# Study Guide: A Nanobody Against the Bsp6I Restriction Endonuclease

The target is the Bsp6I family type II restriction endonuclease from Gammaproteobacteria.

Target sequence: MTIANQLNNDDLRHILTAYHHWKILNQTLKKFASRTVNFPEAISEALVCYQLGYIWHNKVKIKTVGDATTLDGKLVEIKATSNFNSDLTSFSPDTKFDILIFARLNLVENKLYLYDLNLNFSQFQQLKVNNTQTILQQQQNGRRPRLRIIETMIIPNNLQPVAVMDLQNLANSLNVNLTQI

Starting nanobody sequence: QVQLQESGGGLVQAGGSLTLSCAVSGLTFLNNTTGWFRQAPGKEREFVAAIKGLGGSTYYTDSVKGRFTISRDNAKNTVFLQMNSLKPEDTAVYYCAAADVVEYGRYDRPDAYDYWGQGTQVTVSS

Computed backbone of the complex, before any changes:
């Protein structure tokens, strides 16, 4: 019913253009600084929603909890890292979801690995953030839980991605030119 | 107009192999999802396998996992289903289906696909 609300190939051109500009921004900053700009949520969420067919809340201006919605109304939370080997991923105290997607960017390959963590919200809330507290306990106290998703969920469980986006090949196929700023 | 044309069906003995092809015309999007479904006499159409475009993520129903392989040749706009170790219960009409975007978790749903081929018969004799 809502194919018109999903991201299309014209949107993907703009998302990939933004991705390339973000990489150029960081290349420029590295010429004189050690600090760079983190992988922007607007880019990572859009890429995930394009690939997995979710309705991105920022595209359709939905003012609700979560980042995206499935076609049958399930809430999707999207987290991302541009450090392929390790993460420290934070969640708001108000985080709710039915589906949790983790996007893991390999900058060397220009590939985005997408993981469905296969957690319902109740299972997520029971995860320990330290020796004494669960995510639920931190949320009830208004704190921001933080998890190391790569080292505690992906690697130990040999979790396979549900999709791998080759961002360079997508850009080539859509005639996105990195040399035009 | 989008058209899907299956080929490669036929009669084969149990334990044999067949390769089905789905030629796709009229679609220009590289990240389309293409799937195979099958329908045996007196049964509902069931999901077999699907492949996403660039990146090549594949999905299979449990009964064919390890025996069937879906693949894609983007230069030929063709999707293949390699069927090995065929069993009589694999006998069905096989349909190719495609859509521009299929939501994750809906690959096994016929209503997620916008375009359908005419079907090709696969018969596995005992």
């Amino acid at each position: 019913m809502t194919i018109a609300n999903q991201l299309n190939n014209d949107d993907l051109r703009h998302i990939l253009t933004a991705y390339h500009h973000w990489k150029i921004l960081n290349q420029t900053l590295k010429k004189f600084a050690s600090r760079t700009v983190n992988f922007p949520e607007a880019i990572s969420e859009a890429l995930v929603c394009y690939q997995l067919g979710y309705i991105w809340h920022n595209k359709v201006k939905i003012k609700t909890v979560g980042d995206a919605t499935t076609l049958d109304g399930k809430l999707v939370e999207i987290k991302a890292t541009s450090n392929f080997n390790s993460d420290l991923t934070s969640f708001s105290p108000d985080t709710k979801f039915d589906i949790l997607i983790f996007a893991r960017l390999n900058l060397v390959e220009n590939k985005l690995y997408l993981y469905d963590l296969n957690l319902n919200f109740s299972q997520f809330q029971q995860l320990k953030v330290n020796n004494t507290q669960t995510i639920l306990q931190q949320q009830q106290n208004g704190r921001r839980p933080r998890l190391r998703i790569i080292e505690t969920m992906i690697i130990p469980n040999n979790l396979q991605p549900v999709a791998v986006m080759d961002l360079q090949n997508l850009a080539n196929s859509l005639n996105v030119n990195l040399t035009q700023i | 107009q989008v058209q899907l044309q299956e080929s490669g069906g036929g009669l084969v003995q149990a334990g044999g192999s067949l390769t089905l092809s789905c030629a796709v015309s009229g679609l220009t999007f590289l990240n389309n999802t293409t799937g195979w479904f099958r329908q045996a006499p007196g049964k509902e159409r069931e999901f077999v396998a699907a492949i996403k475009g660039l990146g090549g993520s594949t999905y299979y129903t449990d009964s064919v996992k390890g025996r069937f392989t879906i693949s894609r040749d983007n230069a030929k706009n063709t999707v293949f289903l390699q069927m090995n170790s065929l069993k009589p219960e694999d006998t069905a009409v096989y349909y190719c289906a495609a859509a521009d975007v299929v939501e994750y978790g809906r690959y096994d749903r016929p209503d997620a696909y916008d375009y359908w081929g005419q079907g090709t018969q696969v018969t596995v004799s005992s």

Every structure and every outcome below is a model's prediction; none has been measured in an experiment.

## 1. Phe29Arg + Tyr59Phe

Problem: The starting nanobody is the first baseline. One mutant carries Phe29Arg in CDR1 and Tyr59Phe in CDR2. How does its predicted binding compare?

Solution: Predicted binding is much stronger, and both substitutions enter the baseline. Phe29 only grazes the target's Asn9. Arg29 packs on the target's Tyr50, and its side chain hydrogen-bonds to the backbones of Leu7 and Tyr50. Phe59 loses a slight touch on Val162. The gain plausibly owes something to arginine's polar, hydrogen-bonding side chain, though the two substitutions are not separated. Elsewhere, the nanobody's Arg106 gains a salt bridge with the target's Asp72.

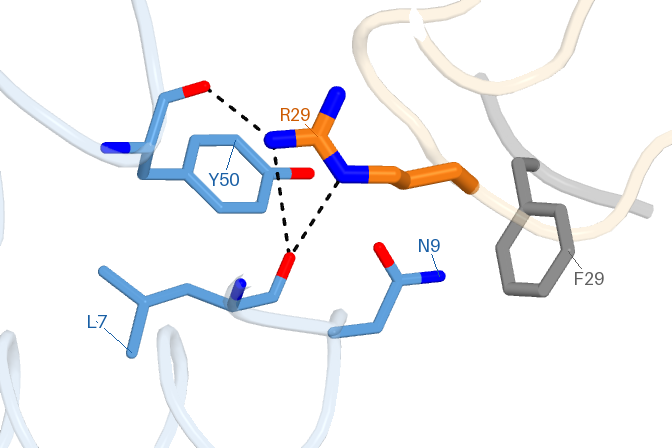
Close-up of Phe29Arg, the old binder laid onto the new pose, with the old side chain in gray, the new one in orange and the target's Leu7, Asn9 and Tyr50 in blue. In every panel, a dashed line is a polar contact in that particular model; the discussion ignores those that don't recur across predictions.

## 2. Leu54Phe + Thr58Ile + Phe59Tyr

Problem: Three CDR2 substitutions come together, one of which restores the original Tyr59. Is the mutant favored over the baseline?

Solution: It is favored by the calculation, and all three substitutions are carried forward. Leu54 packs on the target's Leu170 alone, whereas Phe54 also reaches Asn169 and Ser173. Residue 58 has no steady target contact before or after, and Tyr59 regains its light touch on Val162. The larger aromatic ring at 54 is a likely contributor, but the trial does not isolate it.

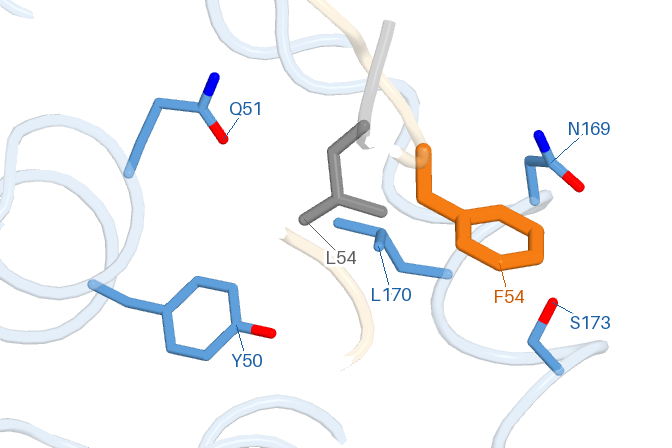
Close-up of Leu54Phe with the target's Tyr50, Gln51, Asn169, Leu170 and Ser173.

## 3. Phe54Leu + Tyr104Arg

Problem: A mutant returns CDR2 position 54 to leucine and places arginine at position 104 in CDR3. What does the calculation make of it?

Solution: It is strongly disfavored, so the baseline stands. In the baseline, Tyr104 packs on the target's Leu52, Asp116 and Val162, hydrogen-bonds to Asp116, and pairs backbone to backbone with Leu52. Phe54 covers Asn169, Leu170 and Ser173. For the mutant, the model cannot place either new residue reliably. Arginine has no aromatic ring to replace tyrosine's packing, which may be part of the problem.

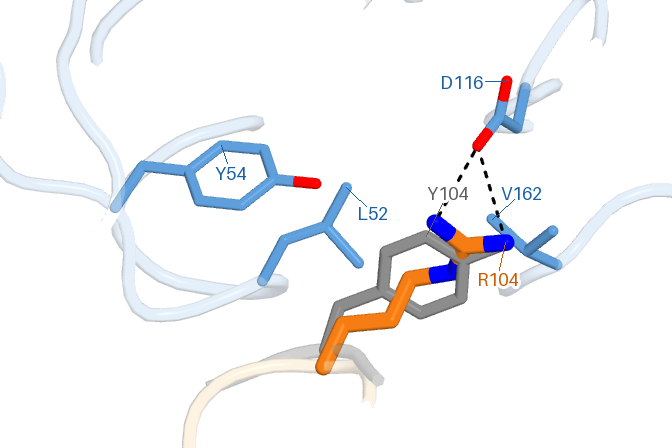
Close-up of Tyr104Arg with the target's Leu52, Tyr54, Asp116 and Val162.

## 4. Arg29Val + Leu30Phe

Problem: Two neighbors in CDR1 change at once, Arg29 to valine and Leu30 to phenylalanine. Is the pair beneficial, neutral or deleterious?

Solution: The pair is predicted to be highly deleterious, and the baseline is unchanged. Arg29 holds the backbones of Leu7 and Tyr50 on the target, while Leu30 packs on Ser173 and Leu174 and hydrogen-bonds to Asn9 through its own backbone. With both replaced, no trustworthy placement emerges. Valine's side chain cannot hydrogen-bond, a probable reason for some of the loss.

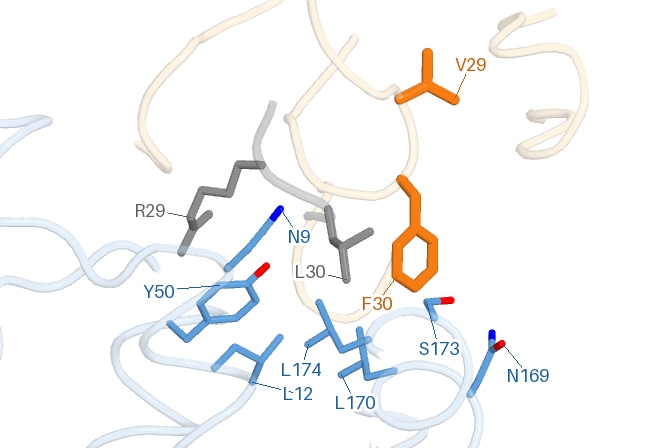
Close-up of Leu30Phe and Arg29Val, the variant laid onto the earlier design's pose, with the target's Asn9, Leu12, Tyr50, Asn169, Leu170, Ser173 and Leu174.

## 5. Leu30Ala + Phe54Leu + Tyr104His

Problem: This mutant changes one residue in each CDR: Leu30Ala, Phe54Leu and Tyr104His. Does predicted binding hold up?

Solution: No, it is far weaker, and the baseline remains. Ala30 keeps the backbone hydrogen bond to the target's Asn9 but no longer packs on Ser173 or Leu174. Leu54 loses Asn169. His104 keeps Leu52 and Val162 but gives up Asp116 entirely. All three new side chains are smaller, so the likely cost is lost packing, shared among them in unknown proportions.

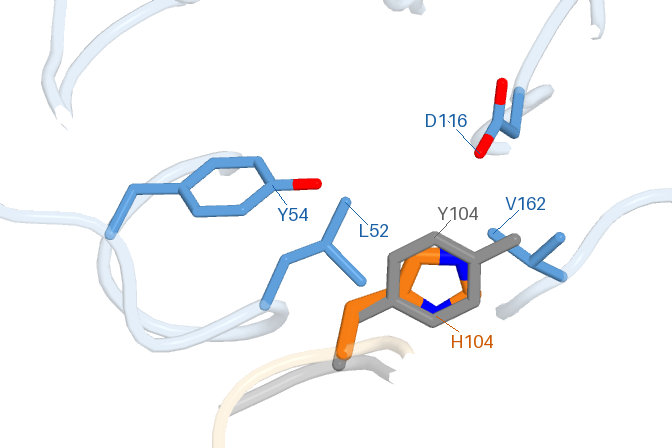
Close-up of Tyr104His with the target's Leu52, Tyr54, Asp116 and Val162.

## 6. Lys52Ser + Asp100Glu

Problem: In CDR2, Lys52 becomes serine; in CDR3, Asp100 becomes glutamate. Which way does the prediction move?

Solution: It moves toward stronger predicted binding, and both substitutions join the baseline. Residue 52 brushes the target's Gln51 before and after. Asp100 has no steady partner, while Glu100 packs on Ile3, perhaps because its side chain is longer. The nanobody's Gly56 also gains a backbone-to-backbone hydrogen bond with Val164. Which substitution matters more is unresolved.

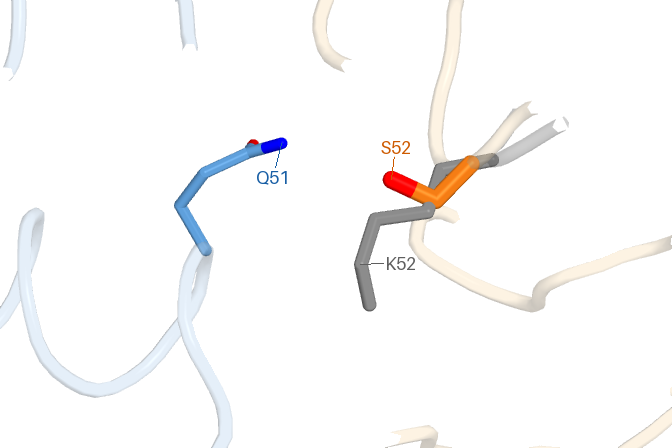
Close-up of Lys52Ser with the target's Gln51.

## 7. Phe54Asp + Val102Ile

Problem: A mutant swaps the aromatic Phe54 in CDR2 for aspartate and extends Val102 in CDR3 to isoleucine. How does it fare?

Solution: The calculation disfavors it heavily, leaving the baseline in place. Asp54 finds hydrogen bonds, from its side chain to the backbone of the target's Asp166 and from its own backbone to Asn169, but it packs only on Leu170. Residue 102 grazes Leu52 either way. The Gly56 bond to Val164 and Arg106's packing on Leu71 also disappear. A small, charged side chain is probably a poor substitute for an aromatic ring here.

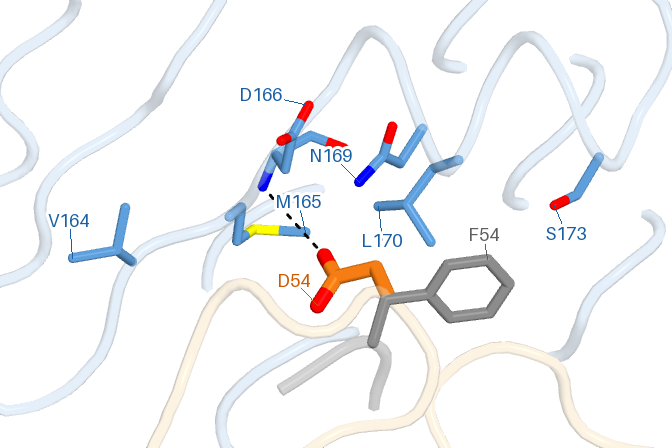
Close-up of Phe54Asp with the target's Val164, Met165, Asp166, Asn169, Leu170 and Ser173.

## 8. Gly56Asp + Tyr104Ala

Problem: Gly56 in CDR2 gains an acidic side chain, and Tyr104 in CDR3 is cut back to alanine. Is the mutant better or worse than the baseline?

Solution: Much worse, by prediction, and neither substitution is kept. Asp56 trades a backbone pairing with the target's Val164 for contact with Asp166, including a side-chain hydrogen bond to that residue's backbone. Ala104 still packs on Leu52 and Val162 but loses Asp116 and both of tyrosine's hydrogen bonds. Alanine's lack of a ring and hydroxyl could explain much of this, though Asp56 may contribute.

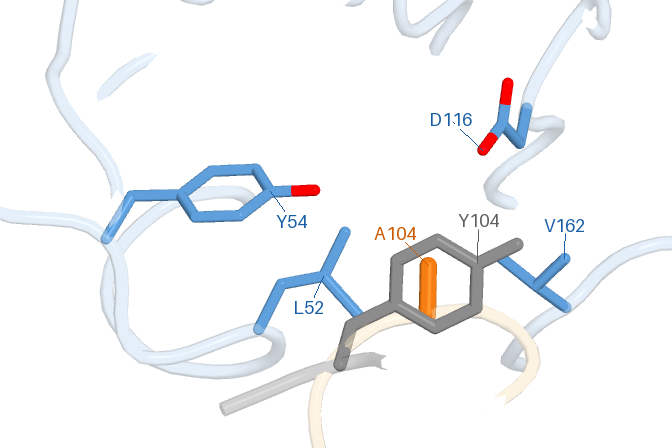
Close-up of Tyr104Ala with the target's Leu52, Tyr54, Asp116 and Val162.

## 9. Phe54Val + Tyr107Met

Problem: Phe54 in CDR2 becomes valine, and Tyr107 in CDR3 becomes methionine. What happens to predicted binding?

Solution: It is weaker, though not drastically so, and the baseline holds. Val54 keeps the target's Asn169 and Leu170 but loses Ser173. Met107 drops a faint touch on Gln51, and Gly56 loses its backbone bond to Val164. Valine is smaller than phenylalanine, which fits the reduced packing, but the effects of the two substitutions remain entangled.

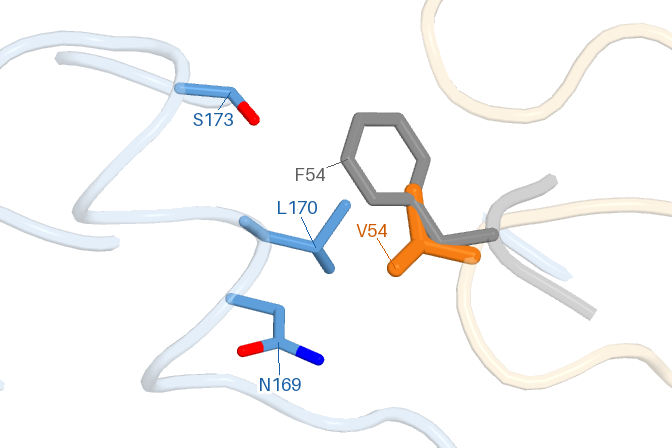
Close-up of Phe54Val with the target's Asn169, Leu170 and Ser173.

## 10. Thr33Val + Pro110Leu

Problem: Thr33Val in CDR1 and Pro110Leu in CDR3 both fall at positions without steady target contact. Can such a mutant differ from the baseline?

Solution: It can: the pair is predicted to be beneficial and enters the baseline. Neither new residue touches the target steadily. Elsewhere, Leu30 now packs on the target's Asn9, and Ser52 hydrogen-bonds to Gln51. These contacts do not show how the substitutions produce the gain, so the cause stays open.

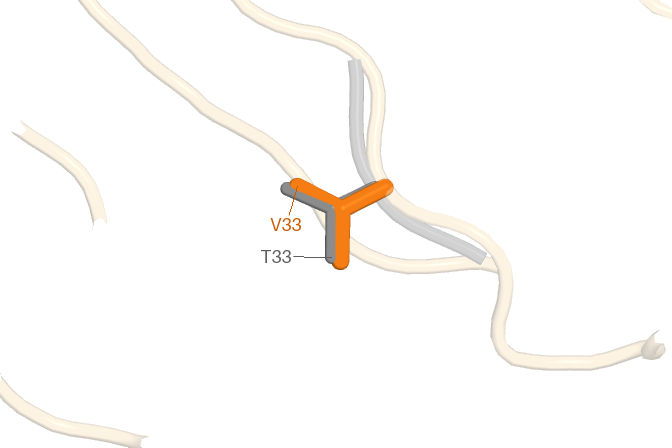
Close-up of Thr33Val, where no target residue is close enough to be drawn.

## 11. Leu30Phe + Glu103Asp + Tyr104Arg

Problem: Leu30Phe in CDR1 is joined by Glu103Asp and Tyr104Arg in CDR3. Does the calculation favor the trio?

Solution: It disfavors the trio by a wide margin, and the baseline is retained. Leu30 packs on the target's Asn9 and Leu174. Glu103 packs on Tyr54, Thr70 and Leu71, with a side-chain hydrogen bond to Leu71's backbone, and Tyr104 engages Leu52, Asp116 and Val162. None of the replacements is placed with confidence. Losing tyrosine's aromatic ring may again matter, but three changes at contact positions cannot be told apart.

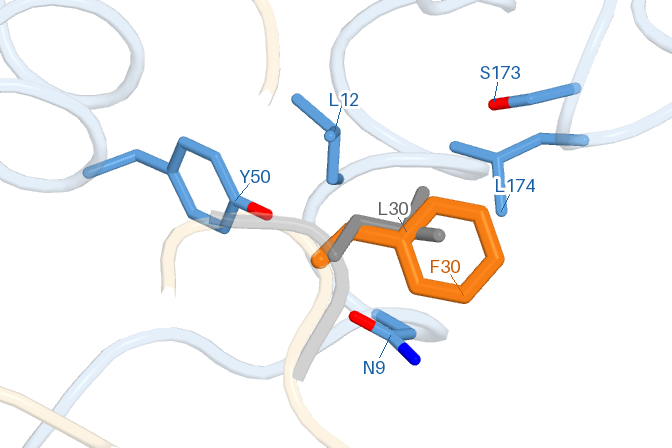
Close-up of Leu30Phe, the variant laid onto the earlier design's pose, with the target's Asn9, Leu12, Tyr50, Ser173 and Leu174.

## 12. Leu30Arg + Gly56Asn

Problem: One mutant puts arginine at position 30 in CDR1 and asparagine at position 56 in CDR2. Where does it rank against the baseline?

Solution: Far below it, so the baseline does not change. Leu30 packs on the target's Asn9 and Leu174, and Gly56 pairs with Val164 backbone to backbone. The model offers no dependable position for either replacement. A charged side chain is likely a bad match for greasy Leu174, although Asn56 could be equally responsible.

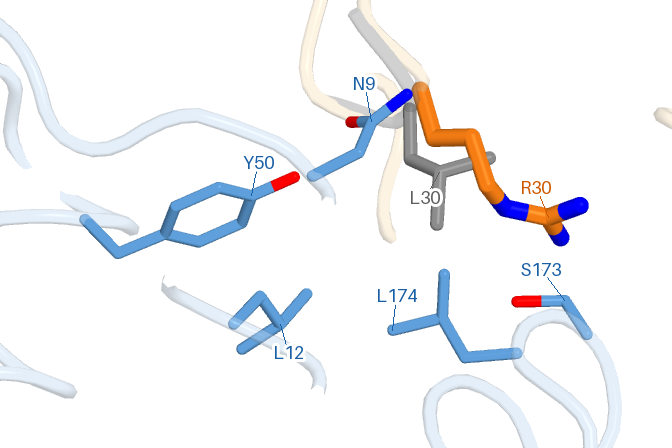
Close-up of Leu30Arg, the variant laid onto the earlier design's pose, with the target's Asn9, Leu12, Tyr50, Ser173 and Leu174.

## 13. Leu30Thr + Glu103Met

Problem: Leu30 in CDR1 becomes threonine, and Glu103 in CDR3 becomes methionine. Is this neutral?

Solution: Far from it: the mutant is predicted to be strongly deleterious, and the baseline stays. Glu103's side chain hydrogen-bonds to the backbone of the target's Leu71 and packs on Tyr54, Thr70 and Leu71. In the mutant, both altered residues lack a reliable pose. Methionine is uncharged and a poor hydrogen-bonder, so that link is probably lost; Thr30 may add to the damage.

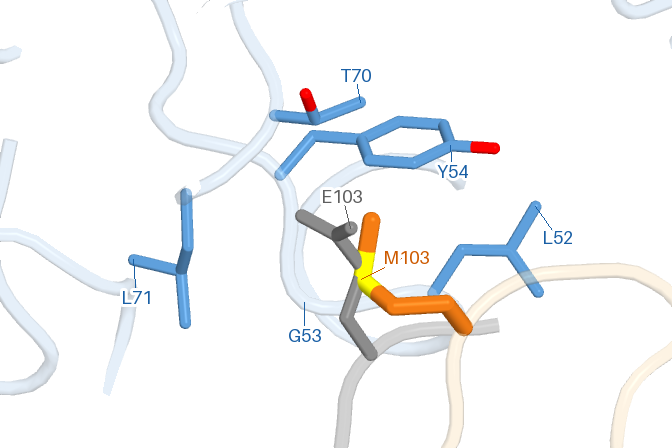
Close-up of Glu103Met with the target's Leu52, Gly53, Tyr54, Thr70 and Leu71.

## 14. Leu30Ile + Asn31Ser

Problem: Two adjacent CDR1 residues change conservatively, Leu30 to isoleucine and Asn31 to serine. Does the mutant keep pace with the baseline?

Solution: It falls far behind in predicted binding, and the baseline is kept. Asn31 packs on the target's Tyr50, and its side chain hydrogen-bonds to the backbones of Tyr50 and Gln51. Neither new residue settles into a credible pose. Serine is shorter than asparagine and may not span the same contacts, but Ile30 cannot be ruled out as a cause.

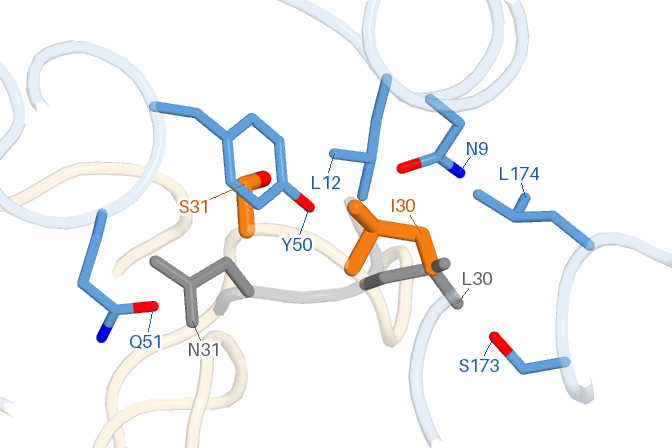
Close-up of Leu30Ile and Asn31Ser, the variant laid onto the earlier design's pose, with the target's Asn9, Leu12, Tyr50, Gln51, Ser173 and Leu174.

## 15. Arg29Ser + Val101Phe

Problem: Arg29 in CDR1 is shortened to serine while Val101 in CDR3 is enlarged to phenylalanine. What is the verdict?

Solution: Predicted binding is much weaker, and the baseline survives. Arg29 bonds to the backbones of the target's Leu7 and Tyr50, and Val101 packs on Gln6. Confidence in the placement of both positions is lost. Serine is probably too short to replace arginine's reach, while the part played by Phe101 is unclear.

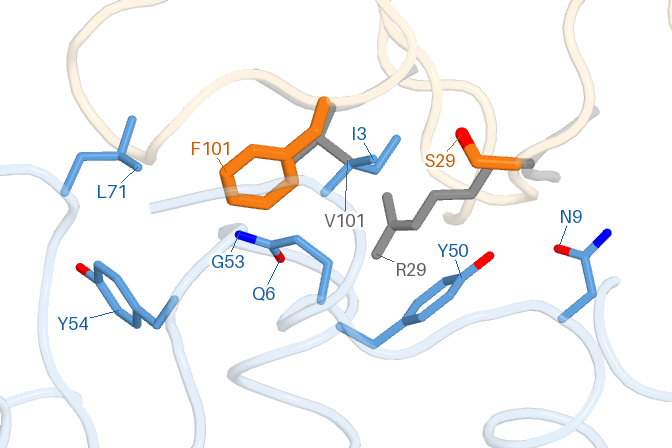
Close-up of Val101Phe and Arg29Ser, the variant laid onto the earlier design's pose, with the target's Ile3, Gln6, Asn9, Tyr50, Gly53, Tyr54 and Leu71.

## 16. Ser52Arg + Tyr104Phe

Problem: Ser52 in CDR2 becomes arginine, and Tyr104 in CDR3 loses only its hydroxyl by becoming phenylalanine. How does the mutant compare?

Solution: It is strongly disfavored, and the baseline is not replaced. Arg52 packs on the target's Gln51 and hydrogen-bonds to its backbone. Phe104 retains the packing on Leu52, Asp116 and Val162 and the backbone pairing with Leu52, but not the hydrogen bond to Asp116. Phenylalanine has no hydroxyl to make that bond, a likely part of the cost. Gly56's bond to Val164 is lost too.

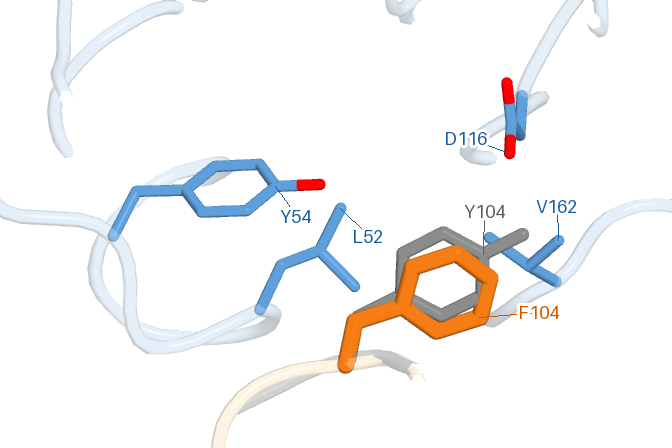
Close-up of Tyr104Phe with the target's Leu52, Tyr54, Asp116 and Val162.

## The best design

The best design overall is the mutant from problem 10, with far stronger predicted binding than the starting nanobody. It differs from the start by Phe29Arg, Thr33Val, Lys52Ser, Leu54Phe, Thr58Ile, Asp100Glu and Pro110Leu.

Final nanobody sequence: QVQLQESGGGLVQAGGSLTLSCAVSGLTRLNNVTGWFRQAPGKEREFVAAISGFGGSIYYTDSVKGRFTISRDNAKNTVFLQMNSLKPEDTAVYYCAAAEVVEYGRYDRLDAYDYWGQGTQVTVSS

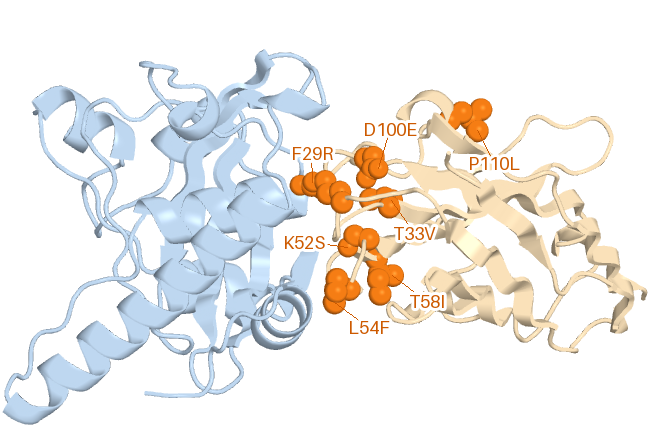
The whole final complex, with the target in pale blue, the binder in pale orange and the side chains that differ from the start as orange spheres.

## What this target wants from a binder

The predictions favor a nanobody that uses all three CDRs. In CDR1, they favor a long, hydrogen-bonding arginine at 29, leucine at 30 against the target's Asn9 and Leu174, and asparagine at 31 beside Tyr50. Alanine, phenylalanine, arginine, threonine and isoleucine at 30 all appear in much weaker mutants, but always alongside other substitutions.

In CDR2, a large aromatic side chain suits position 54, over Asn169, Leu170 and Ser173; leucine, valine and aspartate there all coincide with losses. Glycine at 56 can pair with Val164, and neither aspartate nor asparagine accompanies a gain. Small, polar serine is favored at 52, though its effect is never isolated.

In CDR3, tyrosine at 104 combines packing on Leu52 and Val162 with a hydrogen bond to Asp116. Arginine, histidine, alanine and phenylalanine each give up at least part of that, always in mutants with other changes. Glutamate suits 103, near Leu71, and 100, near Ile3, while Arg106 answers the charge of Asp72.

The predictions therefore advise against trimming the ring at 54, removing the ring or hydroxyl at 104, or replacing Arg29 with a short side chain. They also leave room for gains at positions without direct contact, such as 33 and 110, for reasons the contacts do not reveal.